The target was a polymerase nucleotidyl transferase domain-containing protein from an unclassified Candidatus Sumerlaeota organism, and the sequence used may represent a single domain. Its binding site combined a cluster of aspartates on β-strands, a partly hydrophobic helix face and neighbouring loops, with arginines close by.

Target sequence: MTVRNRNIDISDEKIEAFCRKWKIRELSLFGSVLREDFGPESDVDFLVVFAPEANWSLLDVIGAEQELSALLGRPVDLVEKQVVKNSANWIRRRHILNTARTVYDG

The starting binder was a 117-residue nanobody (VHH): DVQLVESGGGVVQPGGSLRLSCVASGYSFSYLKFGWYRQAPGKEREKVAHIGRHGSTYYADSAKGRFTISRDESKNTVYLQMNSLRPEDTAAYYCRAGEPGDEESYWGQGTLVTVSS

Co-folded model of the target and the binder:
């Protein structure tokens, strides 16, 4: 499984280093980055599962988003997988969870 | 449906400041990410600033150091503070809201900023 797809290009080594630093257990792409309507103005959406010991504050999560944004050269949204699982919109919840593409599994 | 209403545009001299506001309604504000875009006459629309759901920010090179995007959950409002304005900042400014994954996105009608001596 590669981080590389048609719409973004970043080495597996950089993704792995990022995930280890931020104690990420699972990182997946979802949304427009996996579709043909992804464009130069689009941000990159990730589903994230942090390790139980991570215990990150909101400021820490902002820092992680900014670091990954710098690596990708575009805005990044780290969406905790639990937020999607708790969404009331079951059609959207199912779609996101079924189409996400895992790029790191620690 | 999300509705976005921009305000705060106007005429200002070079070096001046303006604060744009974008009031969002019709959806959970905390679930949305926001951006400010601008379009000058005869030019393509460009993203100026972005703020994520958690408050992380991203700026175009043309805006870095001069513009600040922020969000206020208590007022369902996103701001663009524009300092050190230049004539080339003259444009219609638009607020955009997006859901995670860009499944849906919403645009305001815009507010005009004119920087002239």
């Amino acid at each position: 499984m590669t981080v590389r797809n048609r719409n973004i290009d970043i080495s597996d080594e950089k993704i792995e280093a990022f995930c280890r630093k931020w104690k990420i257990r699972e990182l997946s792409l979802f949304g427009s980055v996996l579709r043909e309507d992804f464009g130069p103005e689009s941000d990159v959406d990730f589903l994230v599962v942090f390790a139980p010991e991570a215990n990150w504050s909101l400021l820490d999560v902002i820092g992680a988003e900014q670091e990954l944004s710098a690596l990708l050269g575009r805005p990044v949204d780290l969406v905790e997988k639990q937020v999607v699982k708790n969404s009331a919109n079951w059609i959207r919840r199912r779609h996101i969870l079924n189409t996400a593409r895992t790029v790191y599994d620690g | 449906d999300v509705q976005l209403v921009e305000s705060g545009g106007g005429v200002v001299q070079p070096g001046g400041s303006l604060r744009l506001s974008c009031v969002a309604s019709g959806y959970s504000f905390s679930y949305l990410k926001f951006g400010w875009y601008r379009q000058a006459p005869g030019k393509e629309r460009e993203k100026v600033a972005h703020i994520g759901r958690h408050g992380s920010t991203y700026y175009a090179d043309s805006a870095k150091g001069r513009f600040t995007i922020s969000r206020d959950e208590s007022k369902n409002t996103v701001y663009l503070q524009m300092n050190s304005l230049r004539p080339e900042d003259t444009a219609a400014y638009y607020c955009r809201a997006g859901e995670p994954g860009d499944e849906e996105s919403y645009w305001g009608q815009g507010t005009l900023v004119t920087v002239s001596s």

Residues are numbered sequentially along each chain, not by an antibody scheme. All structures and binding changes came from computational modelling of each variant's interface, not from measurement.

In the starting model, binder K33 in CDR1 formed salt bridges with target D43 and D45. CDR2 lay against the target helix around E65 and reached target P75 and D77, while binder E99 and E103 in CDR3 paired with target R92 and R35, respectively.

Step 1 introduced G55P in CDR2, and predicted binding to the target deteriorated. Binder G55 had only grazed target I62, and the variant could not be placed reliably on the target. Proline may have prevented a loop conformation available to glycine. The starting design was retained.

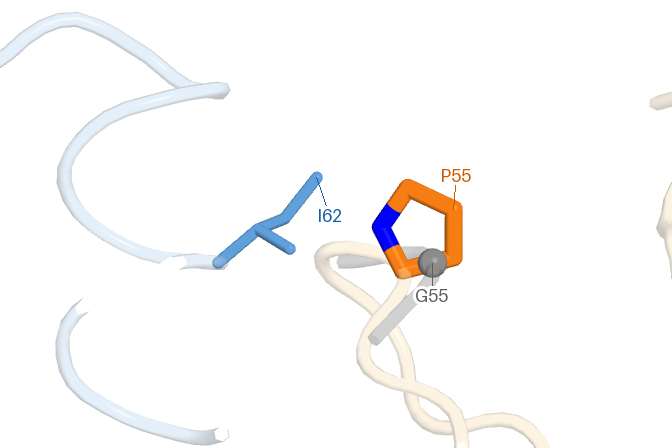
G55P near target I62, overlaid on the earlier pose, with the old side chain in gray, the new one in orange and target residues in blue. The close-ups each come from a single predicted structure, whose polar contacts are dashed; the text follows the consensus of the predictions, so the two can differ.

In step 2, the T57S variant was predicted to bind more strongly. Both threonine and serine made only marginal contact with target Q66, but the adjacent binder Y58 gained packing against target S69. Removing the branching methyl group may have let CDR2 settle against the helix. T57S was carried forward.

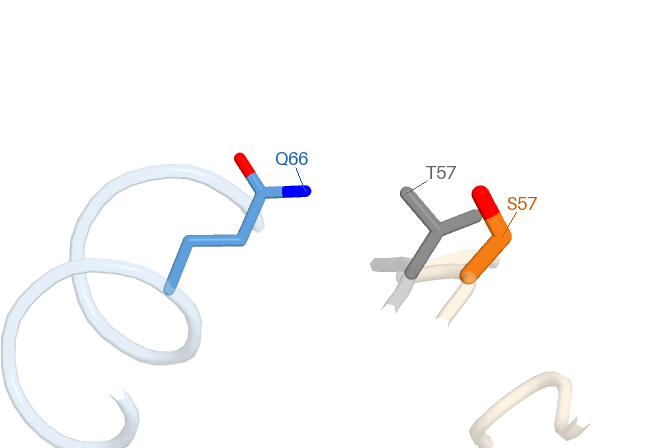
T57S beside target Q66.

Step 3 combined Y58L, D102S and E103V, which were predicted to strongly disfavor complex formation relative to the best design so far. Binder Y58 had rested on target S69 and P75, the binder D102 backbone had hydrogen-bonded to target R35, and binder E103 had paired with R35 while contacting target R92. No dependable bound arrangement emerged, and the loss could not be assigned to any one mutation. All three were dropped.

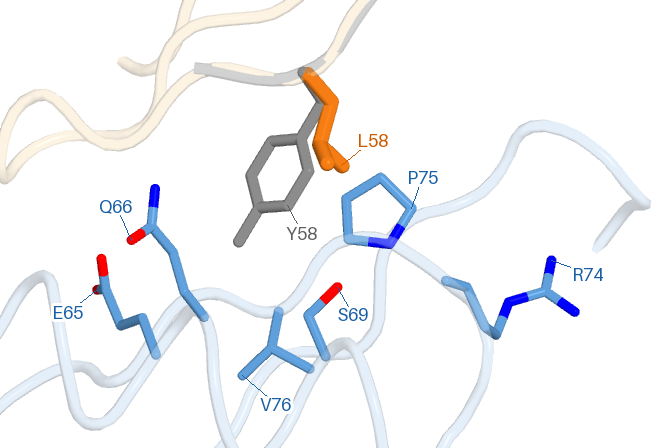
Y58L overlaid on the earlier pose, near target E65, S69 and P75.

Step 4 tested E103R alone, and modelled binding deteriorated sharply. The mutation put a positive charge where the binder glutamate had met target R35 and R92. The variant's pose was uncertain, but replacing a salt bridge with repulsion was a plausible cause. E103 was kept.

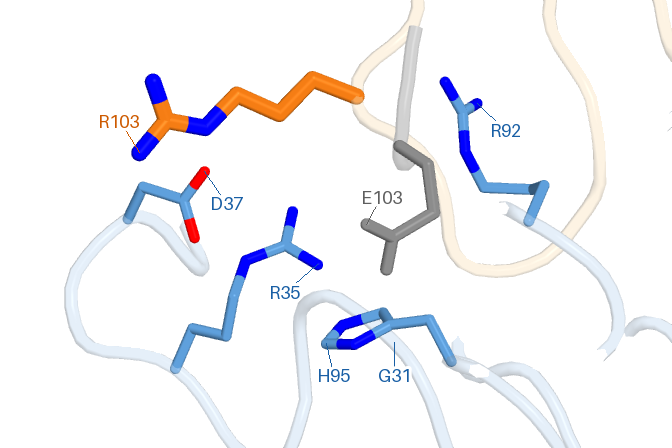
E103R overlaid on the earlier pose, near target R35, D37 and R92.

In step 5, the Y58H variant was expected to bind much less strongly and was discarded. The model found no convincing complex. The smaller, more polar histidine ring was probably a poor substitute for tyrosine against target S69 and P75.

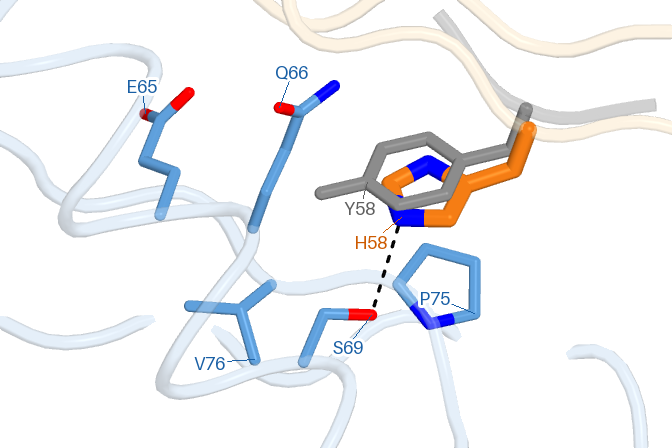
Y58H with target E65, S69, P75 and V76.

Step 6, S57D, was predicted to disfavor complex formation. Binder S57 had made glancing contact with target Q66, and the aspartate variant had no well-defined pose. The contacts did not explain the loss, although a negative charge may have been unwelcome near the helix carrying target E65. Serine stayed.

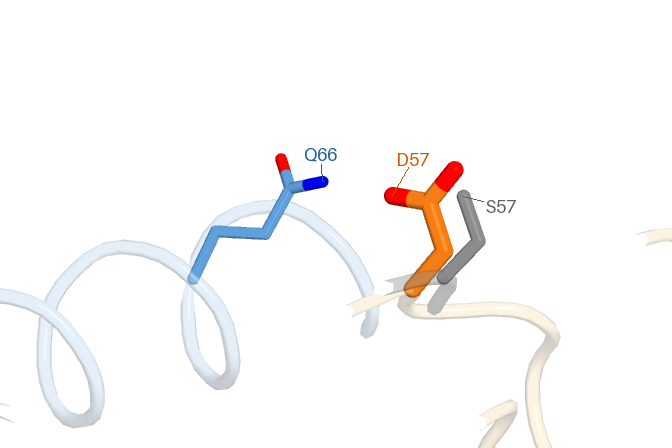
S57D beside target Q66.

For the G101N variant in step 7, computed binding deteriorated greatly. The backbone of binder G101 had hydrogen-bonded to target S32, R35 and D45, whereas the variant could not be positioned with confidence. Such a close backbone approach probably left little room for a side chain. Glycine was retained.

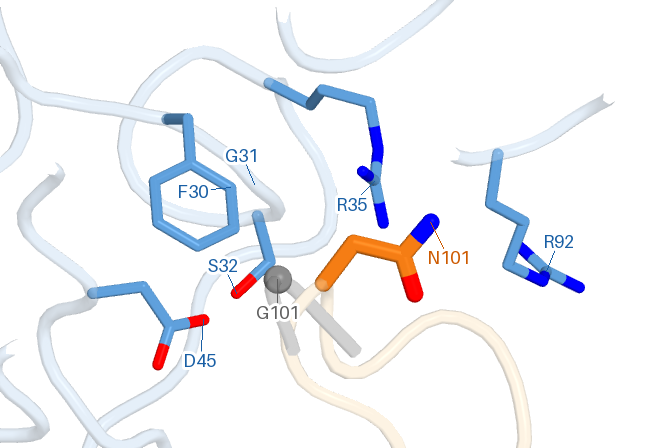
G101N among target F30, S32, R35 and D45.

In step 8, the variant carrying Y58H, G101S and E104S was predicted to bind far less strongly and was rejected. Its placement on the target was unresolved. Binder E104 had only skimmed target R92, while G101S altered the closely bonded part of CDR3. Y58H had already caused a large loss alone, so the effects of the two serines remained unknown.

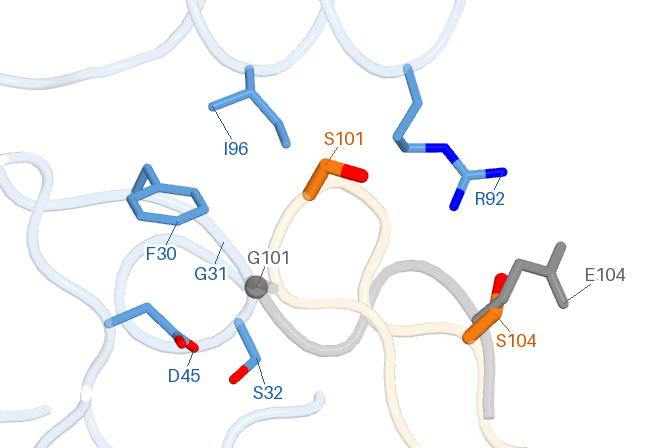
G101S and E104S overlaid on the earlier pose, near target S32, D45 and R92.

Step 9 placed Y31I in CDR1, which disfavored complex formation in the model. Binder Y31 had lain against target V83, but isoleucine found no consistent partner. Binder H54 also exchanged its packing against target V61 and E65 for I62, and binder R53 lost packing against target D77. New contacts from binder K47 and H50 to target E41 and P75 apparently did not compensate, and the mutation was dropped.

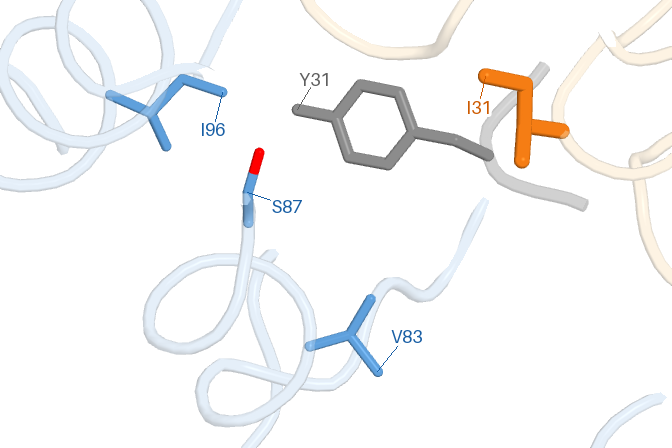
Y31I with target V83, S87 and I96.

In step 10, the R53I variant was predicted to bind more strongly. Binder R53 had formed a salt bridge with target D77, whereas I53 hydrogen-bonded to that residue through its backbone. Binder K33 took over the pairing with D77, and binder K47 and H50 gained contacts with target E41 and P75. Binder Y31 and G101 lost their contacts with target V83 and S32, and binder D102 no longer sat near the like-charged target D43. The shorter side chain may have allowed a better overall seating that outweighed the lost interactions. This variant became the best design so far.

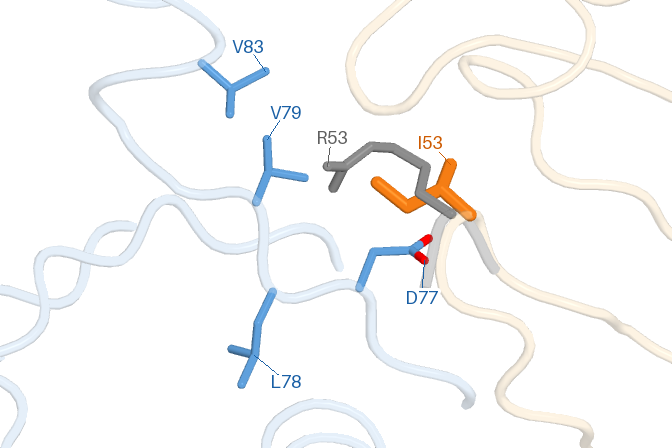
R53I with target D77, L78, V79 and V83.

Step 11 introduced K33H, and expected binding deteriorated. Binder K33 had formed salt bridges with target D43, D45 and D77, while histidine only brushed D43 and D77. Being shorter and mostly uncharged, it probably complemented the acidic cluster poorly, even though binder K47 and E103 gained salt bridges with target D43 and R35. Lysine was kept.

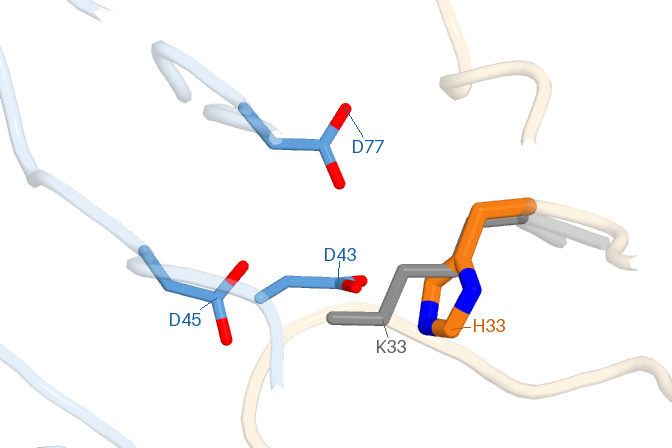
K33H facing target D43, D45 and D77.

Step 12 combined G52I, G101S and E103R, which were predicted to greatly disfavor complex formation. Binder G52 had lightly touched target D77, the binder G101 backbone had bonded to target D45, and binder E103 had rested against target R35. No reliable complex was obtained. Crowding at either glycine and the charge reversal tested in step 4 were all possible causes, and none of the mutations was kept.

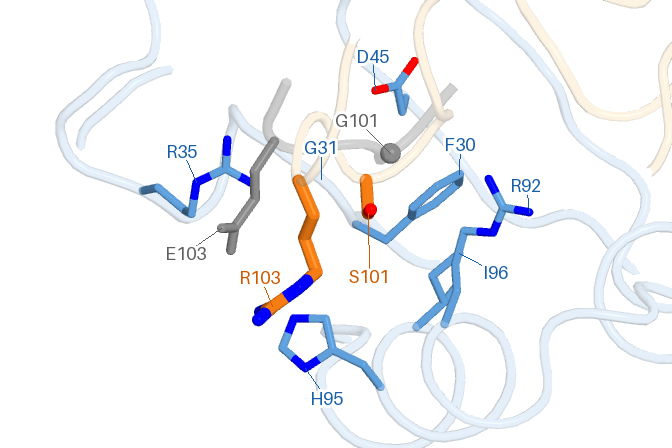
G101S and E103R near target F30, R35, D45 and R92.

For the step 13 variant, carrying Y31K, Y58F and D102E, predicted binding improved. Binder position 31 had no persistent target contact before or after. Binder Y58 had hydrogen-bonded to the backbone of target E65 and V76 and contacted S69 and P75; phenylalanine, lacking the hydroxyl, lay against the target loop at G73, R74 and P75. Binder E102 preserved the aspartate's salt bridge with target R92 and added packing against it, consistent with its longer reach. Elsewhere, binder S56 gained packing against target E65, and binder K33 lost its pairing with target D77. The individual contributions were not separated, and all three mutations were carried forward.

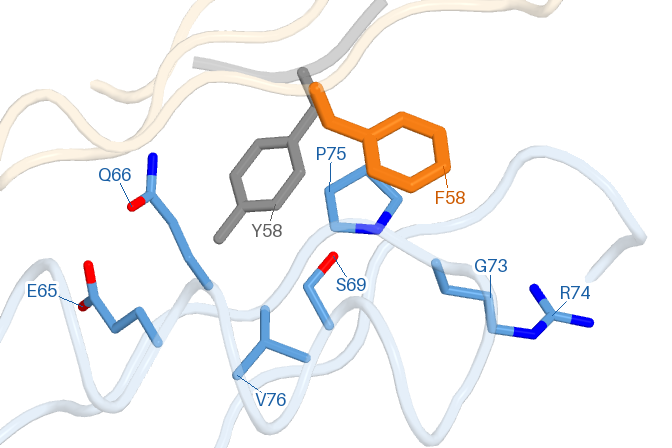
Y58F with target E65, S69, G73, R74, P75 and V76.

In step 14, the S57P variant was predicted to bind about as strongly as the best design so far. Proline, like serine, scarcely contacted target Q66, and binder K47 gained a hydrogen bond to the backbone of target E41. This peripheral position appeared to tolerate a compact, neutral replacement, but serine was retained.

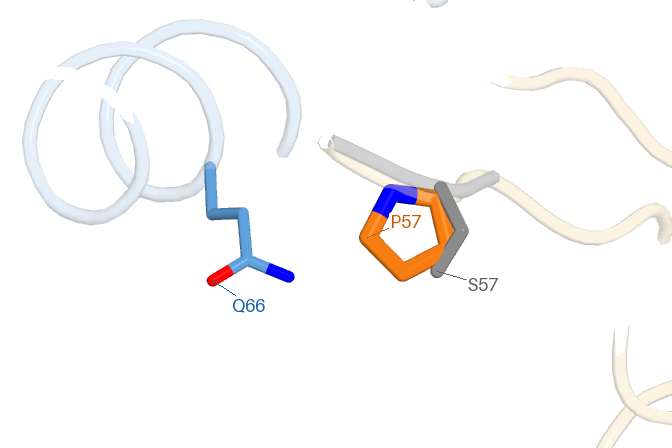
S57P beside target Q66.

Step 15, S56Y, strongly disfavored complex formation in the model. Binder S56 had touched and hydrogen-bonded to target E65. Tyrosine spread across target I62, E65, Q66 and S69 and hydrogen-bonded to S69, but binder I53 lost its backbone bond to target D77. Binder K33 regained its pairing with D77, and binder H54 reached target I62. Despite the added contacts, the bulky ring may have shifted CDR2 out of its preferred position. The mutation was rejected.

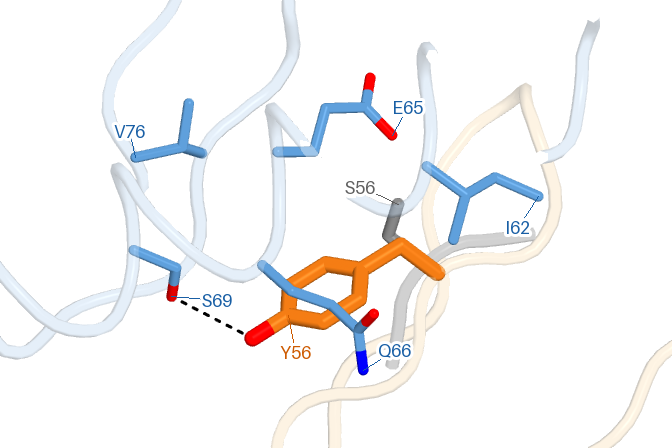
S56Y against target I62, E65, Q66 and S69.

For the S56A variant in step 16, computed binding was essentially unchanged. Alanine gave up the hydrogen bond to target E65 and only grazed the helix, while binder K33 and P100 gained contacts with target D77. The serine hydroxyl therefore seemed dispensable, although with no clear gain the design stayed as it was.

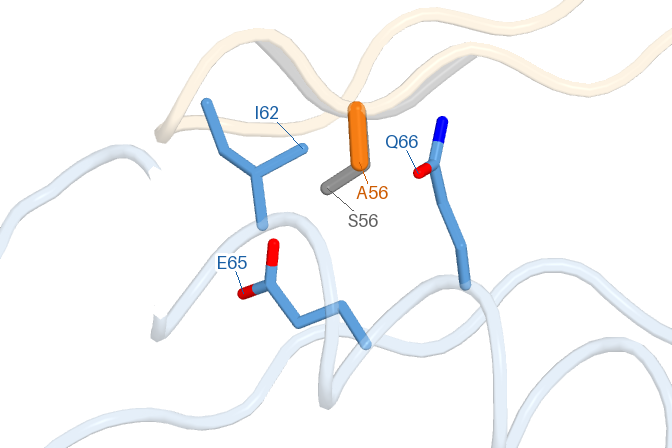
S56A with target I62, E65 and Q66.

In step 17, the S56K variant was predicted to bind much less strongly and was not adopted. Lysine could in principle have replaced the serine's hydrogen bond to target E65 with a salt bridge, yet no trustworthy pose was found. Together with the tyrosine and alanine results, this suggested that small size mattered most at binder position 56.

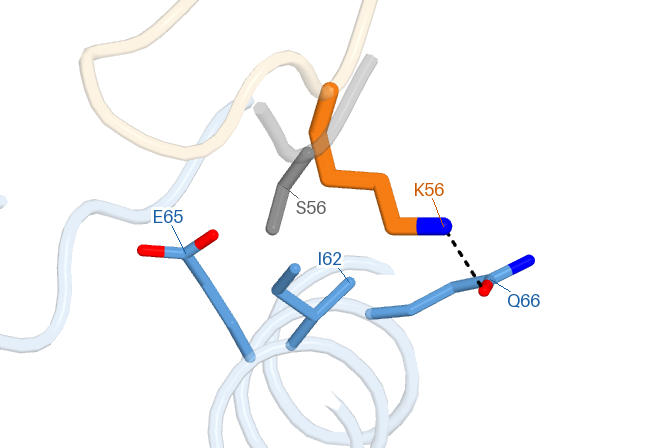
S56K with target I62, E65 and Q66.

The best design overall came from step 13 and carried Y31K, R53I, T57S, Y58F and D102E. It was predicted to bind far better than the starting nanobody, and its interface was modelled with confidence.

Final sequence: DVQLVESGGGVVQPGGSLRLSCVASGYSFSKLKFGWYRQAPGKEREKVAHIGIHGSSFYADSAKGRFTISRDESKNTVYLQMNSLRPEDTAAYYCRAGEPGEEESYWGQGTLVTVSS

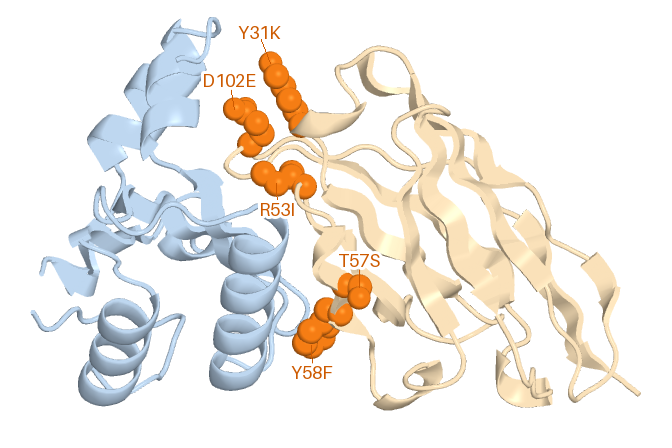
The final complex, with the target in pale blue, the binder in pale orange and side chains that differ from the start as orange spheres.

Overall, the predictions favored a binder that complemented both charged regions of the site: lysine at binder position 33 for target D43 and D45, and glutamates at binder positions 99, 102 and 103 for target R92 and R35. They also favored glycine at binder position 101, whose backbone reached target D45. In CDR2, they preferred isoleucine to arginine at 53, serine or alanine at 56, serine or proline at 57, and a six-membered aromatic ring at 58 against target P75. Binder H50 contacted target D43 and P75, binder H54 the target helix, and binder P100 target V79, but these positions, like E99, were never varied.

The predictions argued against histidine at binder positions 33 or 58, proline at 55, large side chains at 56, aspartate at 57, asparagine at 101 and a positive charge at 103. Isoleucine at binder position 31 was also disfavored while the tyrosine there contacted target V83. Matched charges and side chains that fitted the available space appeared to matter more than simply adding contacts.